A tryptophan, its broad indole ring lying among several tyrosines, marked the binding site on the target, the peptide methionine sulfoxide reductase MsrA from the Bacteroidota/Chlorobiota group.

Target sequence: MKRFFFLFITLCLVSCFGQEKKKNIVTPNKMNTELEHFTIGGGCFWCVQPCFKLLKGVVSVTSGYSGGHTEHPTYKEVCTGDTGHAEVVDITFNPKEISLEKLMEVFLFLHDPTQLNRQGNDIGTQYRSIVFYRNEEQKRIIEKSLKSSEDQQQWPGEYVTQVVKFEKFWPAEDYHQDYYKANPNQPYCSAVTGPKIHKFIKHFDKLGWLSSTEL

Starting minibinder, 67 residues: QLTPEQEQRLDEIHHQLMGFGGGKTLEEPTEEAILYITPSKPEVLRRAGRELLEMLRELRREVAAQQ

Co-folded model of the target and the binder:
């Protein structure tokens, strides 16, 4: 009786210790040190942010401004065309769950890379096709993805996507974040943004790339 | 002249209107320029643009009435 209880207690303690060790030591630190950033622009960021937020392995997506020469830009300043900034999203992702190649595939699905300094009727340098690299490996992957898409003529025409070294990301105003989710019945959202998001969901849900089909 | 709330509403209206060439292409939207961006039909986009212009006019009337 006493030896049986001692053996039983020892087995329970080993189980508890094993679970606690895995939980406390590996998961939080590994996730924090392995996350990467990727910054892209491809038209109105109201349409781009929600799509990237639905991807498995994407941790956060923030709408903002990058690629210009002014600091602390506001929406009004960017809209003048004098700041050099583009509307962008800054994507934080786990490269073990989603590759940069997959993020580039999504980017090239969501917008037309052949339209110089515009995206459809969104006319201006702030709506340009642009991708930022943080290191030479990202640059290599970005350039390979663009060349492959252009060689296949996924979009008919010459690709004009700018590939630039990342320097700074400026978050957009709070009301711009998750704008479609908060304002689905605004006229642009109903007519443009919603239909684009539904087209995206239909395509990438079939591939198994989405963590959710609801924003 | 504008309150902070009115300024944000103006910015939201303006950002939406940029998707219609700042309102200038509402009279002459090309199917090519519209259809490449969204699966929505041109008349849906034209109707949305007209609604935005009316929202802008309403905001202007509010501001005028405050003076």
């Amino acid at each position: 009786m006493k030896r049986f209880f001692f053996l039983f207690i020892t087995l329970c303690l080993v189980s508890c210790f094993g679970q606690e060790k895995k939980k406390n030591i590996v998961t939080p630190n590994k996730m924090n040190t392995e996350l990467e950033h990727f910054t892209i622009g491809g038209g109105c960021f109201w349409c781009v942010q929600p799509c990237f937020k639905l991807l498995k392995g994407v941790v956060s997506v923030t709408s903002g401004y990058s690629g210009g020469h002014t600091e602390h830009p506001t929406y009004k300043e960017v809209c003048t065309g004098d700041t050099g900034h583009a509307e962008v999203v800054d994507i934080t992702f786990n490269p073990k769950e989603i590759s940069l190649e997959k993020l580039m595939e999504v980017f090239l699905f969501l917008h037309d890379p052949t339209q110089l300094n515009r995206q459809g009727n969104d006319i201006g340098t702030q709506y340009r096709s642009i991708v930022f690299y943080r290191n030479e490996e990202q640059k290599r992957i970005i350039e390979k993805s663009l060349k492959s898409s252009e060689d296949q003529q996924q979009w008919p025409g010459e690709y004009v996507t700018q590939v630039v070294k990342f320097e700074k990301f400026w978050p957009a105003e709070d009301y711009h974040q998750d704008y479609y989710k908060a304002n689905p019945n605004q006229p642009y959202c109903s007519a443009v943004t919603g239909p684009k998001i539904h087209k995206f969901i239909k395509h990438f849900d079939k591939l198994g790339w989405l963590s959710s089909t609801e924003l | 002249q504008l309150t902070p709330e009115q300024e944000q509403r103006l910015d939201e209206i303006h950002h939406q209107l940029m998707g219609f060439g700042g309102g200038k292409t509402l009279e002459e939207p090309t199917e090519e320029a519209i259809l490449y961006i969204t699966p929505s039909k041109p008349e849906v986009l034209r109707r949305a643009g007209r609604e935005l212009l009316e929202m802008l006019r309403e905001l202007r009337r509010e501001v005028a009435a405050q003076q």

All structures and outcomes described here were predicted by a model, and none was checked by experiment.

The binder's first helix ran past the target's W46, Y75, K76, Y175, Y179 and Y188, while its third helix rested on the target's P187 and A191. Each mutant was made from, and compared with, the best design so far, called the reference. Mutations always denote binder residues.

In Q16Y+I37Y+V44M+E51W, the replaced Q16 had lain against the target's W46, Q186 and Y188, hydrogen-bonding to Q186 and the Y188 backbone. Binder I37 had grazed the target, while V44 and E51 had met its A191 and P187. The mutant scored far below the reference. No reliable pose emerged, perhaps because tyrosine could not reproduce the bonds of the glutamine amide, although the other mutations may have contributed.

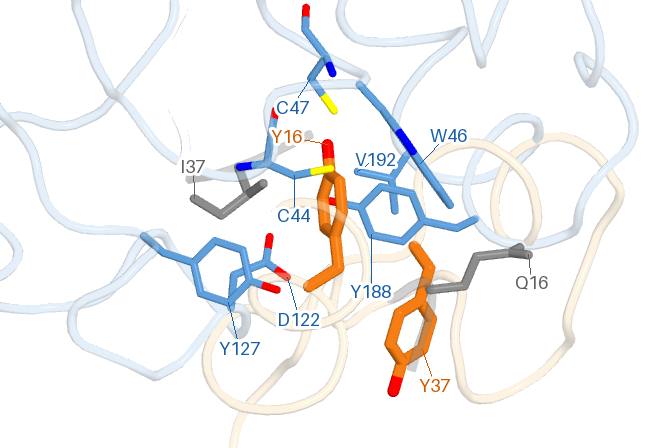
Q16Y and I37Y on the reference pose near target W46, D122 and Y188, with old side chains gray, new ones orange and target residues blue. These views use one predicted model apiece and draw its polar contacts as dashes; the text goes by what most predictions agree on, which may be fewer bonds.

Q8I+Y36F+I37E+E51F altered Q8, which had leaned on target Y175, and E51 on target P187, along with Y36 and I37, which had little or no contact. The calculation strongly disfavored it and left its placement uncertain. Losing the polar end of Q8 or putting a charge at the hydrophobic position 37 could have been responsible.

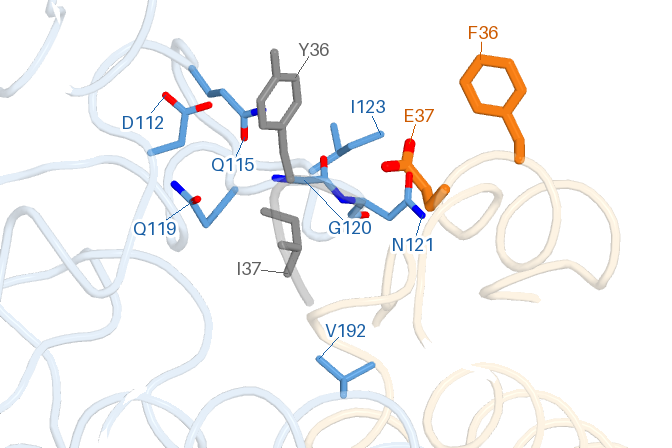
I37E and Y36F on the reference pose near target Q115, N121 and I123.

Q8E+T38S+L45Y+E51Q changed Q8 and E51 again, together with L45, which had rested on target A191, and T38, which had brushed it. By the model, this mutant was much less likely to bind. It yielded no dependable contacts to explain the loss.

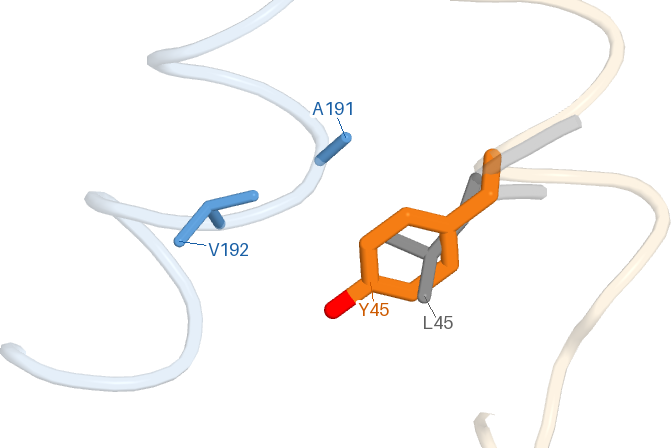
L45Y beside target A191 and V192.

E7W+D11S+M55N removed the acids that had formed salt bridges with target K76. D11 had also touched target Y75, and M55 target P187. The result was greatly inferior by the score, with no settled pose. Leaving the lysine's positive charge without those partners was a plausible cause.

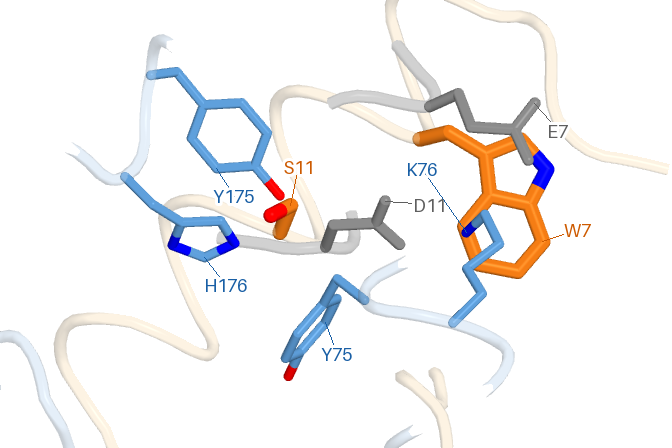
D11S and E7W on the reference pose near target Y75, K76 and Y175.

L2M+L45Y+E51Q+M55Q involved L2, which had no lasting contact, L45 on target A191, and E51 and M55 on target P187. This mutant scored above the reference and replaced it. Q55 hydrogen-bonded to target Q186, Q51 stayed on target P187, and Y45 skimmed the target's N121, A191 and V192. Binder E7 lost its packing against target K76 but kept the salt bridge. The new bond between glutamines may have supplied the gain. Since L45Y and E51Q were acceptable here, suspicion for their earlier failure shifted to Q8E or T38S.

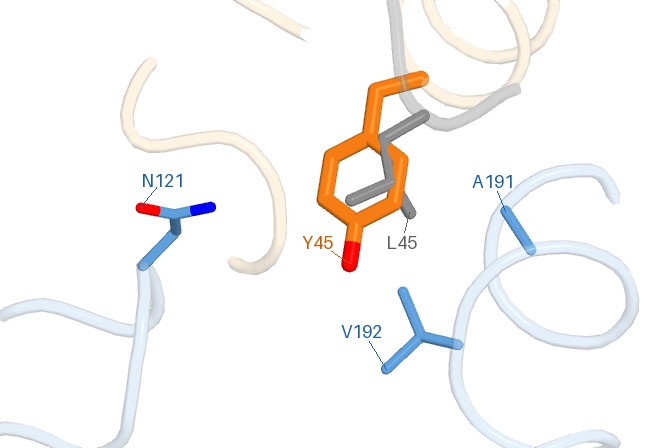
L45Y beside target N121, A191 and V192.

In D11A+V44L+L52Y, D11 had engaged target Y75 and K76, V44 had lightly touched target A191, and L52 had sat on target P187. The mutant was heavily disfavored by the calculation and could not be placed reliably. As with D11S, a lost salt bridge was a reasonable explanation, though a tyrosine at 52 might also have crowded the proline.

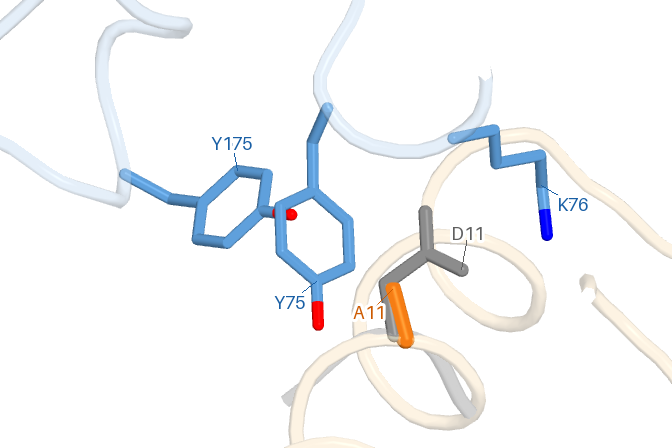
D11A on the reference pose near target Y75, K76 and Y175.

E12D+Q16M+A48V shortened E12, which had lain across target Y175 and Y179 and hydrogen-bonded to the latter. It also replaced Q16 beside target W46 and A48 on target P187. Binding became far less likely, by the model, and the pose was unresolved. Aspartate may have fallen short of the tyrosine hydroxyl, while methionine offered glutamine's length without its amide.

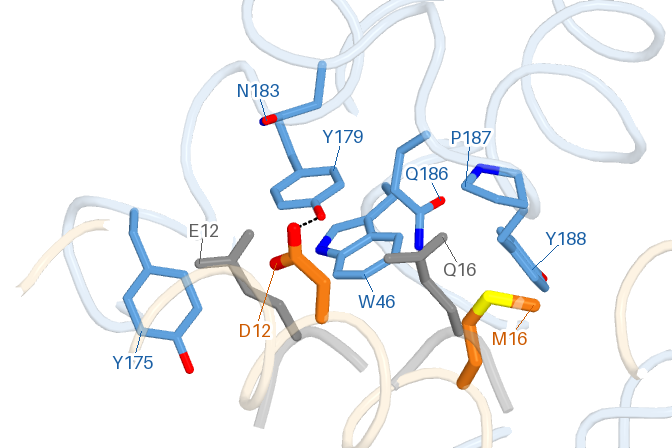
Q16M and E12D among target W46, Y175, Y179 and Y188.

E12D+Q16D+V44L+L52V revisited the same hydrogen-bonding pair, along with V44 near target A191 and L52 on target P187. It scored far below the reference, without a trustworthy pose. Aspartate at 16 was shorter than glutamine and could not donate a hydrogen bond, but E12D and V44L, each seen in an earlier loss, were also suspects.

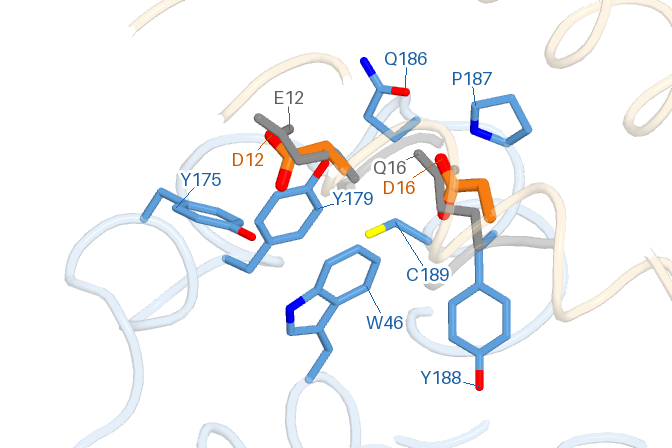
Q16D and E12D on the reference pose near target W46, Y179, Q186 and Y188.

Before F20M+K41Y+Y45H+L52K, F20 had pressed against target Y188 and K41 had hydrogen-bonded to target N121. Y45 had made glancing contacts, and L52 had covered target P187. By the score, the mutant was markedly inferior. Its position on the target was unclear, and losing the phenyl ring or bringing a charge against the nonpolar proline may have been costly.

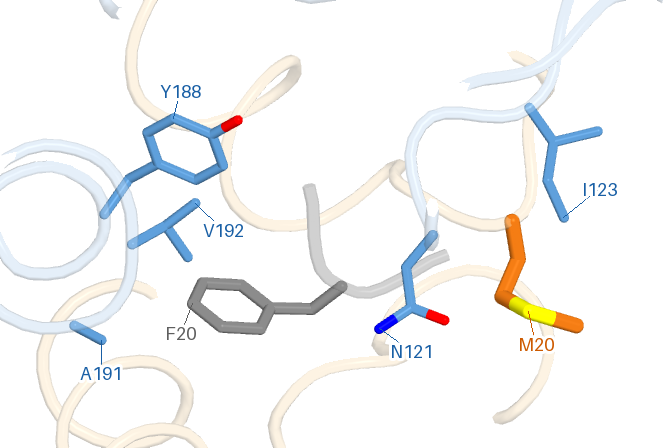
F20M on the reference pose near target Y188, A191 and V192.

E7D+M18Q+G21V+G49V shortened E7, a salt-bridge partner of target K76. M18 had brushed the target loop from N121 to Y127, G21 had shared a backbone hydrogen bond with target N121, and G49 had no regular contact. The calculation favored this mutant, which became the reference. D7 kept the salt bridge, Q18 grazed target N121, and neither valine held a contact. Binder H15 lost its packing on target F45 and its hydrogen bonds to target E87 and the Y75 backbone, but now bonded to the Y75 side chain and met target Y127. Binder F20 also reached target P187. These exchanges did not clearly explain the gain, which might instead have come from replacing flexible glycines within helices.

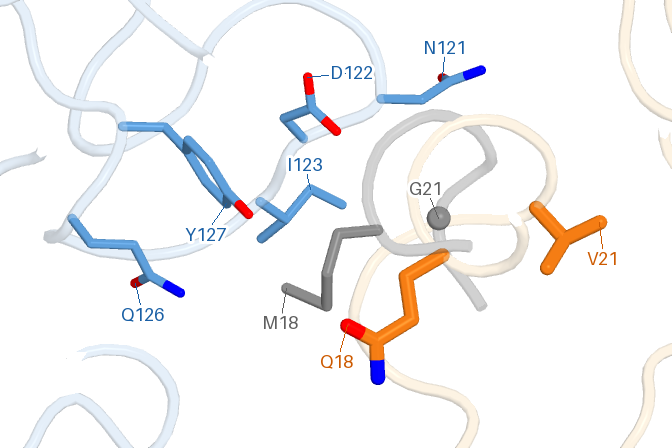
M18Q and G21V beside target N121, D122 and Y127.

Q8E+R9P+F20L+Y45S changed Q8 on target Y175 and its uninvolved neighbor R9. It also removed the rings of F20, then spanning target P187, Y188, A191 and V192, and Y45, then seated on the latter two. The model rated it much less likely to bind and found no convincing pose. Proline probably disturbed the first helix, and the smaller side chains may have left the hydrophobic patch poorly covered.

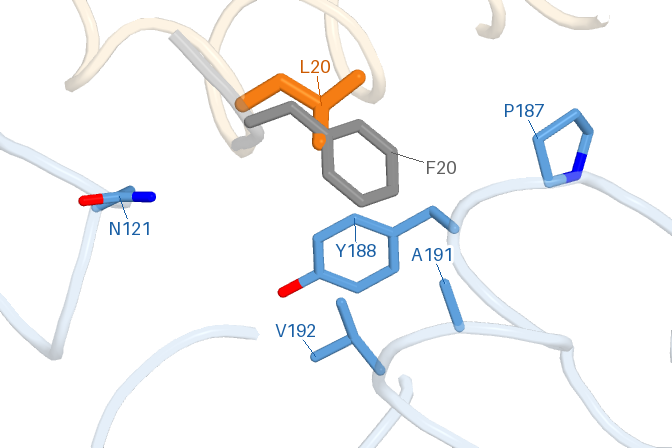
F20L on the reference pose near target P187, Y188, A191 and V192.

K24Y+P39S+K41L replaced residues that by then had no persistent contact with the target. Superior by the score, it was carried forward as the reference. The new side chains made no lasting contacts either, although binder Q55 regained a hydrogen bond to target Q186 that had lapsed, and F20 drew away from target P187. Any benefit was presumably indirect, perhaps through the shape of the binder's loops or the removal of positive charge.

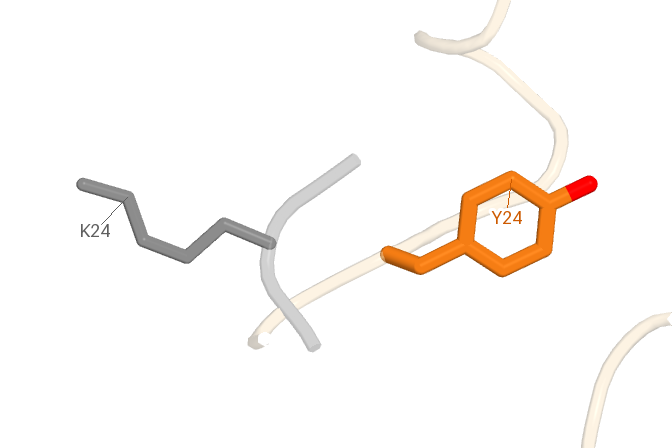
K24Y, with no target residue near enough to be drawn.

E12P+F20T+L52I substituted E12 at target Y175 and Y179, F20 at target Y188, A191 and V192, and L52 at target P187. It was sharply disfavored by the calculation, and no pose could be trusted. Proline could neither keep the glutamate's hydrogen bond nor donate a helical backbone bond, and threonine was probably too small to stand in for phenylalanine.

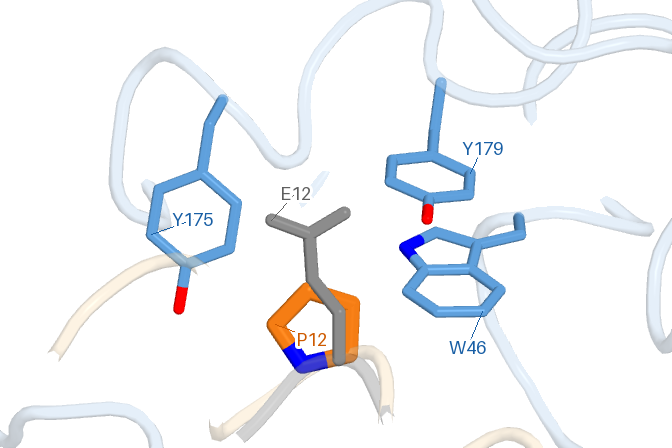
E12P beside target W46, Y175 and Y179.

Q8F+D11Y+Q16N+F20Y ran along the face of the first helix, where the old residues had met, in order, the target's Y175, K76, W46 and Y188. The mutant scored far below the reference and lacked a well-defined pose. Asparagine retained the amide with less reach, and tyrosine at 20 added a hydroxyl beside nonpolar residues, but losing the D11 charge might have been enough.

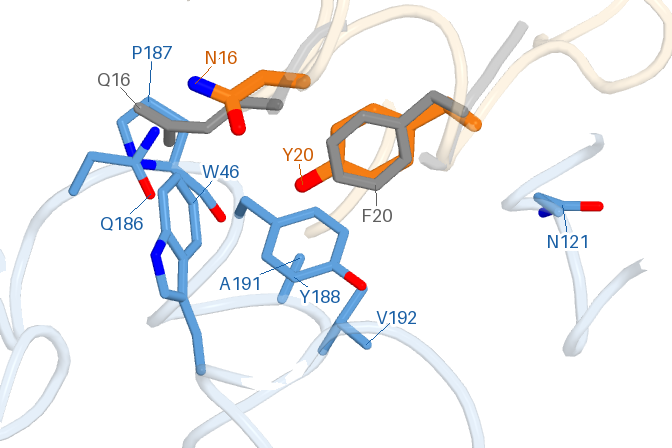
Q16N and F20Y among target W46, Q186, Y188 and V192.

Q8L+Q16Y+L52D replaced Q8 on target Y175, Q16 against target W46 and Y188, and L52 on target P187. It proved far inferior by the score, with its contacts undetermined. Tyrosine may again have been a poor fit at 16, and a carboxylate was unlikely to suit the proline ring.

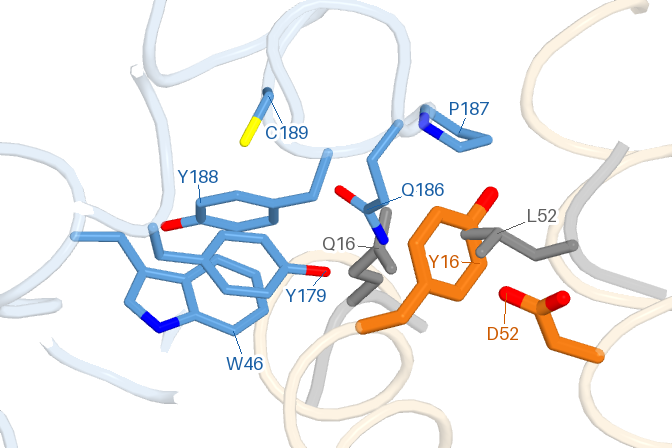
Q16Y and L52D among target W46, Q186, P187 and Y188.

The best design overall combined L2M+L45Y+E51Q+M55Q, E7D+M18Q+G21V+G49V and K24Y+P39S+K41L. By the model, it was far more likely to bind than the starting design, and its interface was predicted with confidence.

Final sequence: QMTPEQDQRLDEIHHQLQGFVGGYTLEEPTEEAILYITSSLPEVYRRAVRQLLEQLRELRREVAAQQ

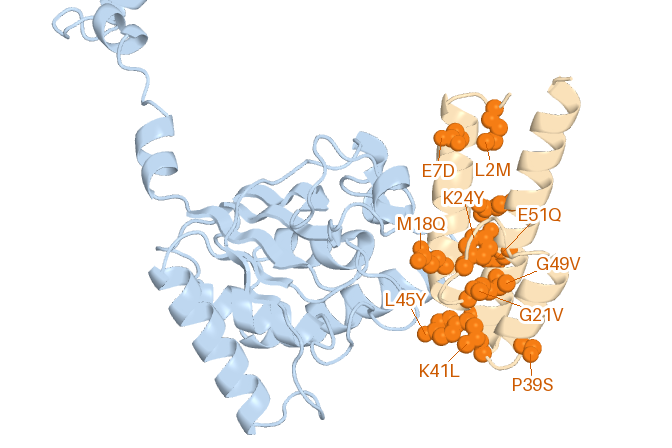
The whole final complex, with the target pale blue, the binder pale orange and the side chains that differ from the start as orange spheres.

The predictions favored a binder that preserved the core of its first-helix face. That meant acids at 7 and 11 for target K76, with either length accepted at 7, glutamine at 8 on target Y175, and glutamate at 12 reaching target Y179. At the center, binder H15, never varied, lay against the target's C44 and W46 and hydrogen-bonded to its Y75 and Y127, the latter also bonded by binder Q18. Glutamine at 16 joined target Q186 and the Y188 backbone, and phenylalanine at 20 covered target Y188, A191 and V192. On the third helix, the favored arrangement placed Y45 on target A191, gathered A48, Q51 and L52 around target P187, and offered the Q55 amide to target Q186.

The calculation disfavored every mutant that changed binder position 8, 11, 12, 16, 20 or 52, including those that put proline in the first helix or a charge opposite target P187. Because mutations always came in groups, the need for each individual residue remained an inference. The predicted gains came from keeping that core and adjusting the residues around and beyond it.